# Antibody Fv variants against a hemerythrin-like protein

The target is a hemerythrin-like domain-containing protein from Pseudomonadota.

Target sequence (residues written without a prefix): MQKTSELIWQDAQHQVLFEILDDIRKPDSGTAVIQRLLEYTQTHFTLEERYMELVNFPGREVHIRAHDHFRDEIEKLLMHDQQYDALFMGVISTYLTEWLKRHVLGIDKDLEAFILASSVK

Starting Fv (heavy chain H: and light chain L:, each numbered sequentially): VH: EVQLVESGAEVKKPGSSVKVSCKASGYTFSRYINHWVRQAPGQGLEWMGGILPTRGLAYYAQKFQGRVTITADESTSTAYMELSSLRSEDTAVYYCARRFYEGVKLKAVWGQGTTVTVSS VL: QSALTQPASVSGSLGQSVTISCTGTSSDVGNLRQVSWYQQHPGKAPNLMIYETSRASGVSNRFSGSKSGNTASLTISGLQAEDEADYYCSSLAKKGPRVFGGGTKLTVL

Structure prediction before any mutation:
Amino acid sequence: MQKTSELIWQDAQHQVLFEILDDIRKPDSGTAVIQRLLEYTQTHFTLEERYMELVNFPGREVHIRAHDHFRDEIEKLLMHDQQYDALFMGVISTYLTEWLKRHVLGIDKDLEAFILASSVK
Amino acid sequence: EVQLVESGAEVKKPGSSVKVSCKASGYTFSRYINHWVRQAPGQGLEWMGGILPTRGLAYYAQKFQGRVTITADESTSTAYMELSSLRSEDTAVYYCARRFYEGVKLKAVWGQGTTVTVSS
Amino acid sequence: QSALTQPASVSGSLGQSVTISCTGTSSDVGNLRQVSWYQQHPGKAPNLMIYETSRASGVSNRFSGSKSGNTASLTISGLQAEDEADYYCSSLAKKGPRVFGGGTKLTVL
Repeated sequence: MQKTSELIWQDAQHQVLFEILDDIRKPDSGTAVIQRLLEYTQTHFTLEERYMELVNFPGREVHIRAHDHFRDEIEKLLMHDQQYDALFMGVISTYLTEWLKRHVLGIDKDLEAFILASSVK
Repeated sequence: EVQLVESGAEVKKPGSSVKVSCKASGYTFSRYINHWVRQAPGQGLEWMGGILPTRGLAYYAQKFQGRVTITADESTSTAYMELSSLRSEDTAVYYCARRFYEGVKLKAVWGQGTTVTVSS
Repeated sequence: QSALTQPASVSGSLGQSVTISCTGTSSDVGNLRQVSWYQQHPGKAPNLMIYETSRASGVSNRFSGSKSGNTASLTISGLQAEDEADYYCSSLAKKGPRVFGGGTKLTVL
């Protein structure tokens, strides 16, 4: 994935998320990769949400709702916990990857700009 | 201040079950994954599973799938780990842990550990 | 046999530096991911020291982490007596859950 943020931590964490999503479409992927996606999503989103609190980000509520939507999609996949065929895993990987691209190039840019303008780095 | 307090030591017979509790205090239980890690005497750390309390979504290491059940009660800020069909090899200290951001740096908080001894 | 290999022990003198390695030994962990380092004193729970290459909150700048390919390193400078402990690395597996290394006992001479 191309660079997504001037914040080194944010771009690095975005790249890890895209790598996990690519791993989901690989032929021998399974529930363990989706569990890994959940864990890293929590690592990434909670840091962004912490920054929003620290900088009093005015878009916080909308941004958290977007994060919660992504969490919900992952949780749905794990709640089924059953076997998904490779076609379905490819579709889900594509869907979540496109959602994440829109998120990191969209409303994350507002958060990035606000953090860069603040005294918190 | 975030603290995790686990239930007390247990002595169990082979074939039985144990349920360890992990009560969080200080803050925000539901948005952080509670992890369970065990350590047999003289051995290294072994991750068992975790739970995201908001929906009770638990997930497990393959080794423990079918024998471990992890649950959470948001109203009491308590996570639980139940391990069934106990064997002598399950003798270990069982830790709960969570990671959260203090400022913008990550911090981990661990319970004090629950010693489970499986013997006949 | 752990998929992450650490030396069983390392030693160093007060005031010196030591480096503890952690190497992925399978294709599943050959390019280490989200490496973390934990310190554990006898009878105590582990304590997070390093995540990726960053220090955890409250951890002295004497501790630093680095990674190259399938090998991560924890470096402790200015060794003090209280640094004597067991040290564990962890990494996410490519297709699986977090795994821990077998641990390294640090002795301060």

All structures and effects on binding described here are computed predictions, and none comes from an experiment.

## Design 1: L:R33N

The substitution L:R33N in CDR-L1 is predicted to weaken binding greatly relative to the starting design. The arginine forms salt bridges with target residues E19 and D23, although it also lies near the positive R36. Asparagine is shorter and uncharged, so it probably cannot engage this acidic stretch of helix, and the variant has no reliable modelled placement. L:R33 is retained.

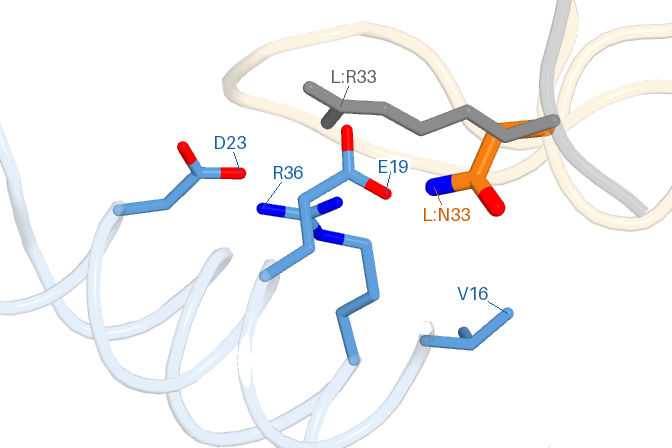
L:R33N is overlaid on the earlier pose near E19, D23 and R36, with the old side chain gray, the new one orange and target residues blue. These views use one predicted model apiece and draw its polar contacts as dashes; some don't hold up in repeat predictions, and the text doesn't count them.

## Design 2: L:A93W

With L:A93W in CDR-L3, computed binding goes down sharply from the starting level. The alanine only grazes R36, and the tryptophan variant cannot be positioned with confidence. A bulky indole may crowd the target or distort the loop, so the loss may reflect a lack of space. The alanine stays.

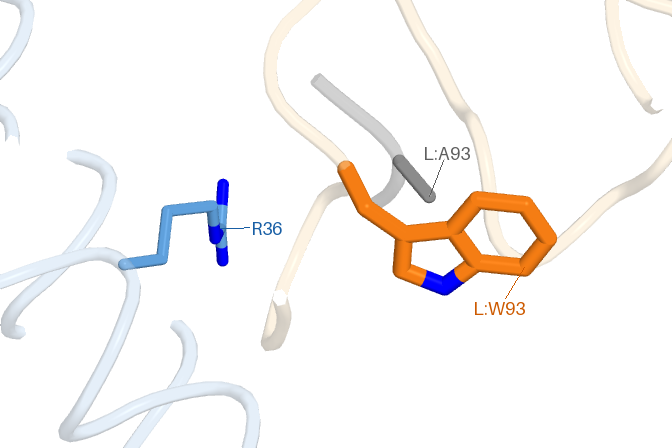
L:A93W is superimposed on the earlier pose beside target R36.

## Design 3: H:R31Y

H:R31Y in CDR-H1 is expected to reduce affinity substantially. The arginine pairs with D68, sits close to the like-charged R71 and has a backbone hydrogen bond to Q42. Tyrosine could in principle preserve a backbone bond, which points to the lost charge or the rigid ring as the cause, though the new contacts are uncertain. The starting sequence remains the best design so far.

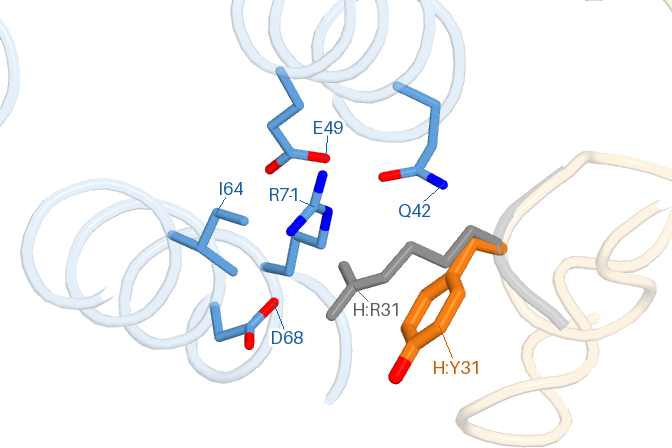
H:R31Y is laid onto the earlier pose near target Q42, D68 and R71.

## Design 4: L:K95E

The charge reversal L:K95E in CDR-L3 is predicted to be deleterious. The lysine makes a salt bridge with D28, in a loop of the target. No dependable complex emerges for the variant, but glutamate cannot form that bridge and would presumably be repelled by the aspartate. The substitution is dropped.

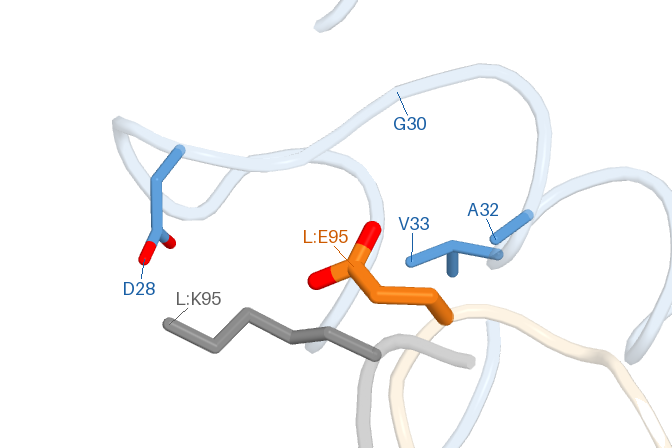
L:K95E is shown on the earlier pose with target D28, A32 and V33.

## Design 5: L:L92Y

L:L92Y in CDR-L3 is predicted to strengthen binding greatly. Leucine rests against R36, and tyrosine keeps that contact while adding a hydrogen bond to E39. The larger aromatic side chain appears well suited to spanning these residues, which lie about a helical turn apart.

Other contacts adjust as well. H:Y101 gains packing with T43, H:V104 with L47 and L:R33 with R36. Meanwhile H:L52 leaves Q42, L:R33 loses its salt bridge to E19, and L:K94 loses its backbone hydrogen bond to R36. This becomes the best design so far, and L:L92Y is carried forward.

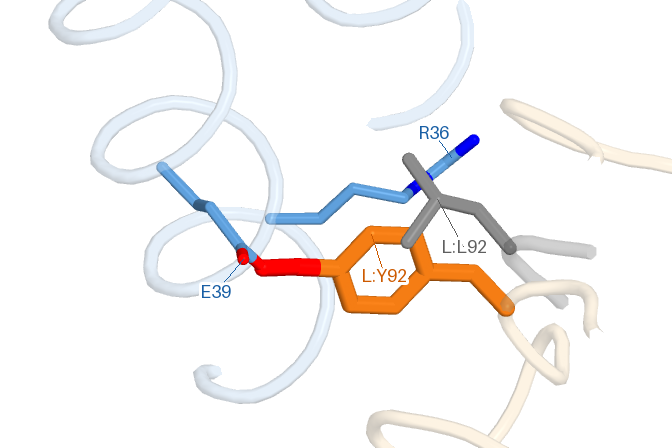
L:L92Y is shown with target R36 and E39.

## Design 6: H:I33R

Added to design 5, H:I33R in CDR-H1 is predicted to impair binding severely. The isoleucine lies against E39. Although arginine might seem a natural partner for that glutamate, the variant settles into no trustworthy binding mode. The site probably accommodates a compact hydrophobic group better than a long charged one, and H:I33 is kept.

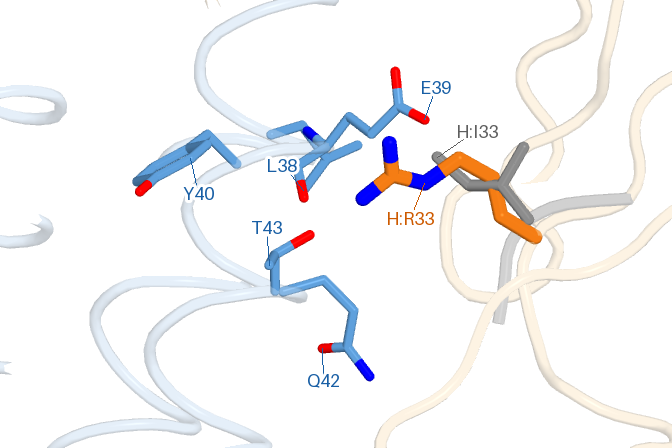
H:I33R is overlaid on the earlier pose near target L38, E39 and Q42.

## Design 7: H:R31T

Computed binding falls steeply when H:R31T is introduced into CDR-H1. In design 5, the arginine bridges to D68 and packs alongside R71 despite their shared charge. The threonine's contacts cannot be assigned reliably. Since both a small residue and the larger tyrosine fare poorly, arginine's combination of reach and charge is a likelier explanation than crowding alone. The substitution is not adopted.

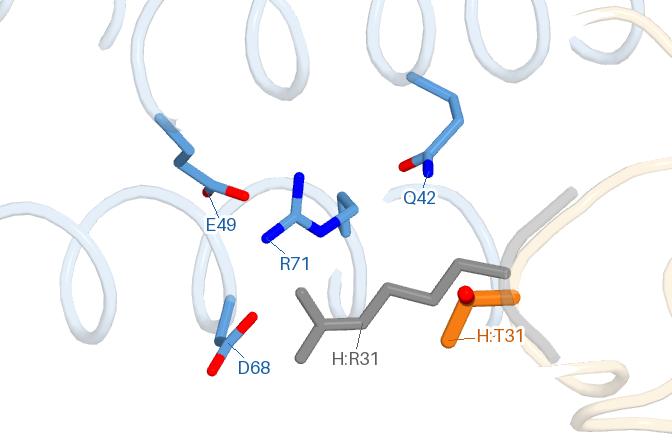
H:R31T is placed on the earlier pose beside target Q42, D68 and R71.

## Design 8: H:G103Q

H:G103Q in CDR-H3 is predicted to be neutral. Glycine makes only marginal contact with R50 in design 5, whereas glutamine has a backbone hydrogen bond to it. Elsewhere, L:R33 stops packing against R36. The starting design makes the R50 bond with glycine, so the added side chain seems tolerated without contributing much. Design 5 remains the best design so far.

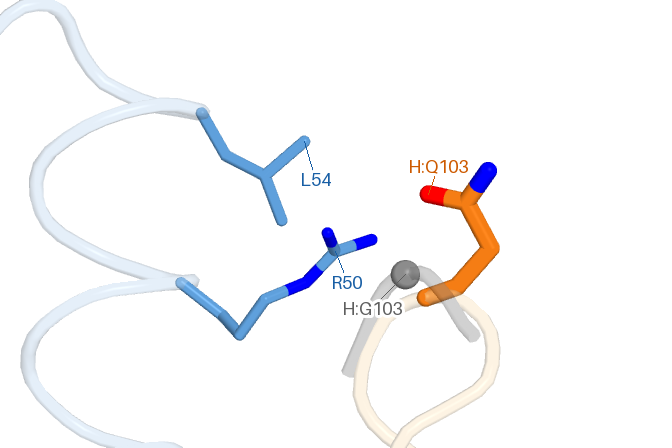
H:G103Q is shown next to target R50 and L54.

## Design 9: L:P97K

The CDR-L3 substitution L:P97K is expected to reduce affinity by a wide margin. The proline has no persistent contact with the target and the variant's placement is uncertain, so contacts do not explain the result. Proline restricts the backbone and may help shape the loop that presents L:Y92 and L:K95. It is retained.

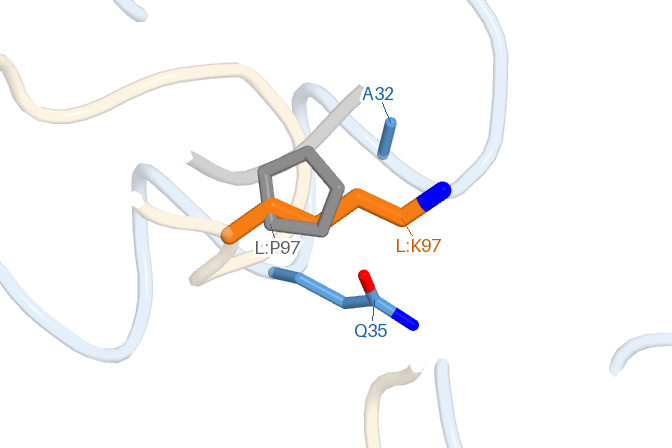
L:P97K is superimposed on the earlier pose near target A32 and Q35.

## Design 10: L:Y92R

L:Y92R in CDR-L3 is predicted to be strongly deleterious. It removes the ring that lies against R36 and the hydroxyl available to E39, and no convincing complex results. Arginine could in principle pair with E39, but it would also bring positive charge next to R36. An uncharged packing surface seems to suit this position better, and the tyrosine stays.

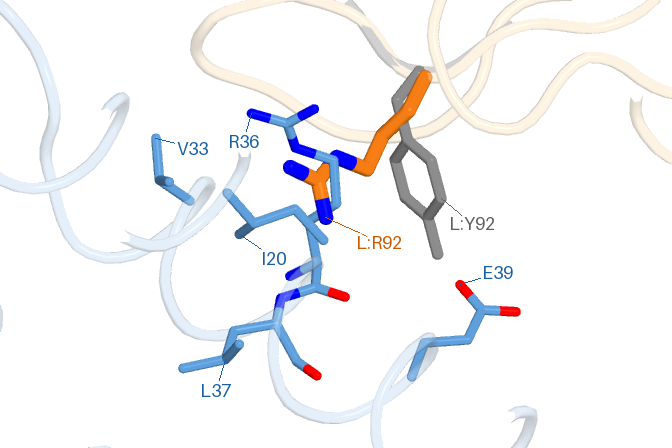
L:Y92R is laid onto the earlier pose among target V33, R36 and E39.

## Design 11: H:N34L

With H:N34L in CDR-H1, computed binding goes up relative to design 5. Neither asparagine nor leucine contacts the target consistently, but the adjacent H:I33 gains a backbone hydrogen bond to Q42. The effect is probably indirect: a hydrophobic side chain may pack better within the heavy domain and settle the loop. The best design so far now carries H:N34L and L:L92Y.

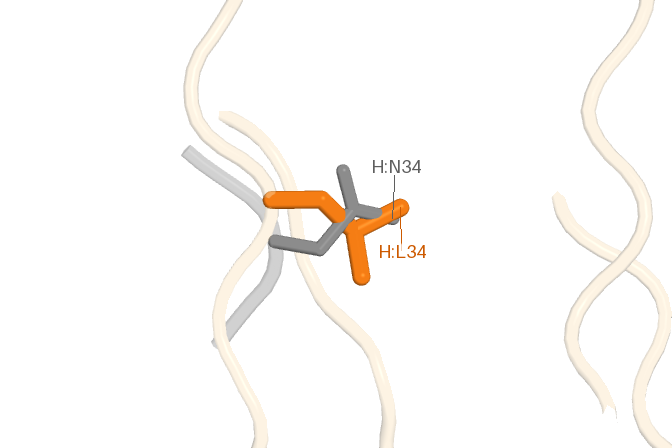
H:N34L is shown with no target residue close enough to be drawn.

## Design 12: L:G96Q

L:G96Q in CDR-L3 is predicted to weaken binding sharply compared with design 11. The glycine just brushes A32, and the variant's orientation on the target is unresolved. Glutamine may not fit so close to the helix, or the turn may need backbone angles that glycine adopts more easily. The glycine is kept.

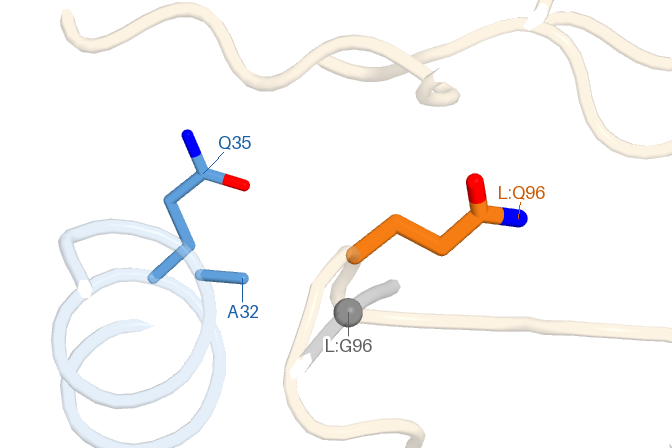
L:G96Q is overlaid on the earlier pose beside target A32 and Q35.

## Design 13: L:K95L

For L:K95L in CDR-L3, a large reduction in affinity is expected. Lysine both packs against D28 and forms a salt bridge with it. Leucine offers a hydrocarbon surface but no charge, and the variant has no well-defined bound arrangement. Together with L:K95E, this suggests that the positive charge matters. L:K95 remains in place.

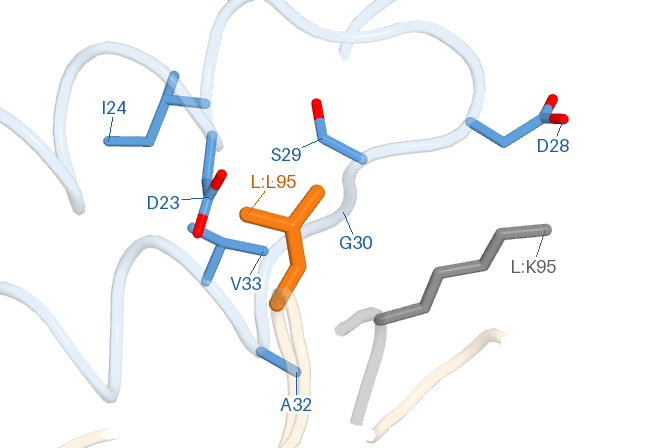
L:K95L is shown on the earlier pose near target D23, D28 and V33.

## Design 14: H:Y59N

H:Y59N in CDR-H2 is predicted to impair binding greatly. The tyrosine lies across Q35 and E39 and hydrogen bonds to E39, whereas asparagine makes no lasting target contact. The Fv shifts, and H:I33 loses its packing and backbone hydrogen bond with Q42. The ring probably supplies reach and surface that a short amide cannot, so it is retained.

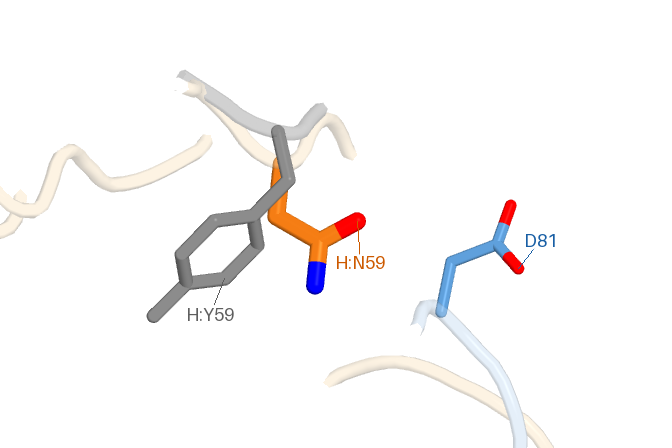
H:Y59N is shown near target D81, with the previous binder laid onto the new pose.

## Design 15: L:Y92F

Computed binding is essentially unchanged by L:Y92F in CDR-L3. Phenylalanine gives up the hydrogen bond to E39 but packs against both R36 and E39, suggesting that the ring accounts for most of tyrosine's advantage over leucine. H:I33 also loses its packing and backbone bond with Q42 at no evident cost, so that bond alone is unlikely to explain design 11. Design 11, with tyrosine, remains the best design so far.

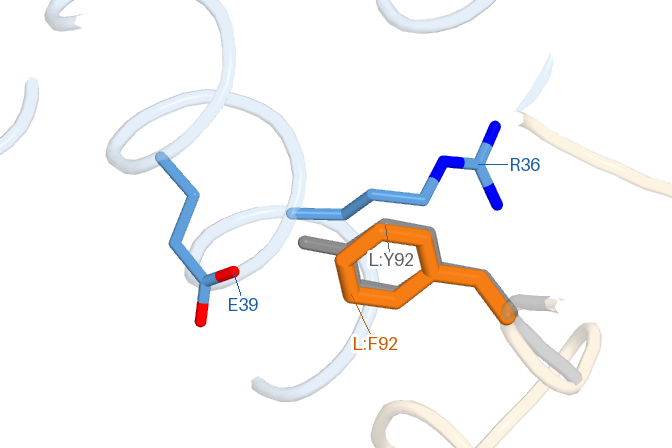
L:Y92F is shown beside target R36 and E39.

## Design 16: H:T54R

H:T54R in CDR-H2 is expected to enhance affinity over design 11. Threonine has no stable target contact, while arginine forms salt bridges with D72 and E75. Its length and charge appear to suit this acidic patch, which the neighboring H:R55 also engages.

Farther away, H:Y32 gains packing with Q42, L:N31 gains a hydrogen bond to E19, and L:R33 moves from the like-charged R36 to pack against V16. These adjustments may contribute too. H:T54R is carried forward in the new best design so far.

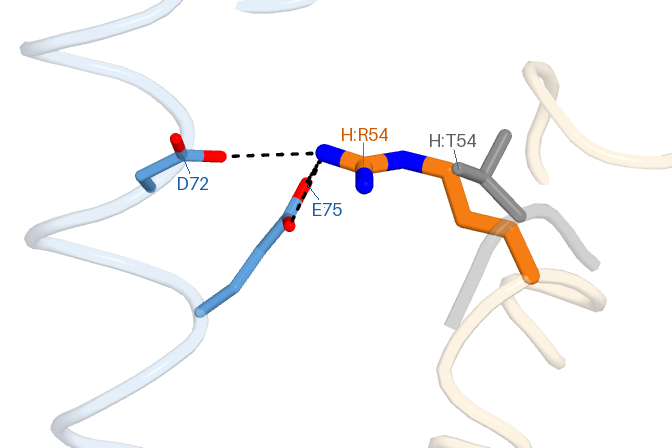
H:T54R is shown with target D72 and E75.

## Design 17: L:K95V

Relative to design 16, L:K95V in CDR-L3 is predicted to be highly deleterious. The packing and salt bridge with D28 disappear, and the short, uncharged valine finds no consistent partner. The Fv changes position, with H:R31 and H:I33 losing their backbone hydrogen bonds to Q42 and H:I33 also losing its packing there. The lysine may therefore help orient the whole Fv, and it is kept.

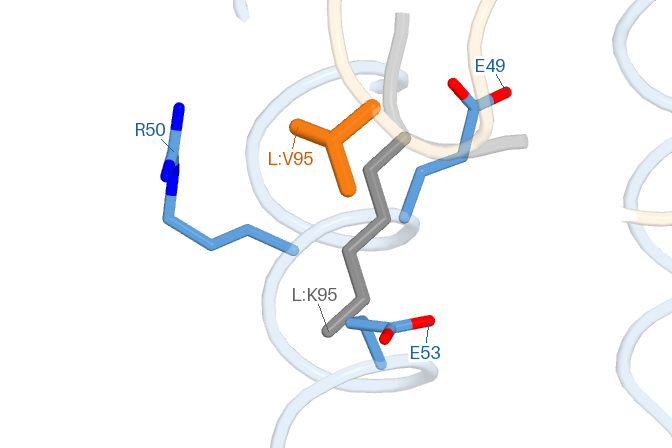
L:K95V is shown near target E49, R50 and E53, with the previous binder laid onto the new pose.

## Best design and target preferences

Design 16 is the best overall. It combines L:L92Y, H:N34L and H:T54R, has a confidently modelled interface, and is predicted to bind far better than the starting Fv.

Final sequence: VH: EVQLVESGAEVKKPGSSVKVSCKASGYTFSRYILHWVRQAPGQGLEWMGGILPRRGLAYYAQKFQGRVTITADESTSTAYMELSSLRSEDTAVYYCARRFYEGVKLKAVWGQGTTVTVSS VL: QSALTQPASVSGSLGQSVTISCTGTSSDVGNLRQVSWYQQHPGKAPNLMIYETSRASGVSNRFSGSKSGNTASLTISGLQAEDEADYYCSSYAKKGPRVFGGGTKLTVL

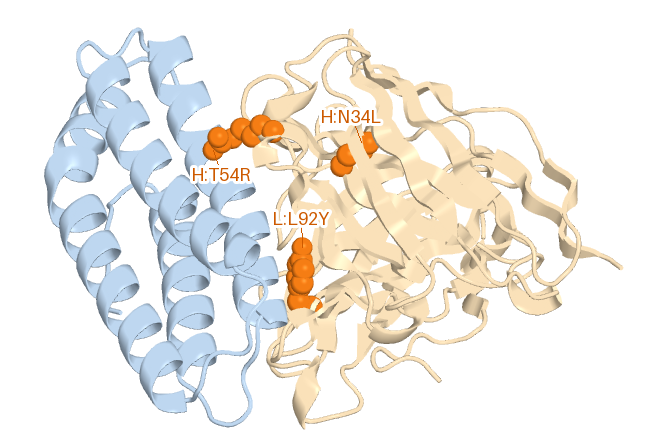
The final complex is shown with the target pale blue, the binder pale orange and the side chains that differ from the start as orange spheres.

The predictions favor uncharged packing groups against the target helix running from Q35 to T43. These are an aromatic ring at L:92, where tyrosine and phenylalanine perform alike, tyrosine at H:59 and a compact hydrophobic residue at H:33. H:Y101 and H:V104 extend the modelled packing toward L47 and Y51, although neither is varied here.

Around this center, the predictions favor long, positive side chains near the target's acidic residues: L:K95 at D28, L:R33 at E19, and H:R54 with H:R55 at D72 and E75. Arginine is also preferred at H:31, even though its salt bridge to D68 is absent from the final model. Leucine at H:34, glycine at L:96 and proline at L:97 are favored with little or no target contact, probably because they support loop shape.

The changes predicted to be harmful are removing the positive charge at H:31, L:33 or L:95, shortening H:Y59, adding bulk at L:93 or L:96, and replacing L:P97 with lysine. Arginine at H:33 or L:92 is also disfavored despite the nearby E39. In these models, added positive charge helps where it reaches an acidic patch from a previously unengaged position, and hurts where it replaces close packing.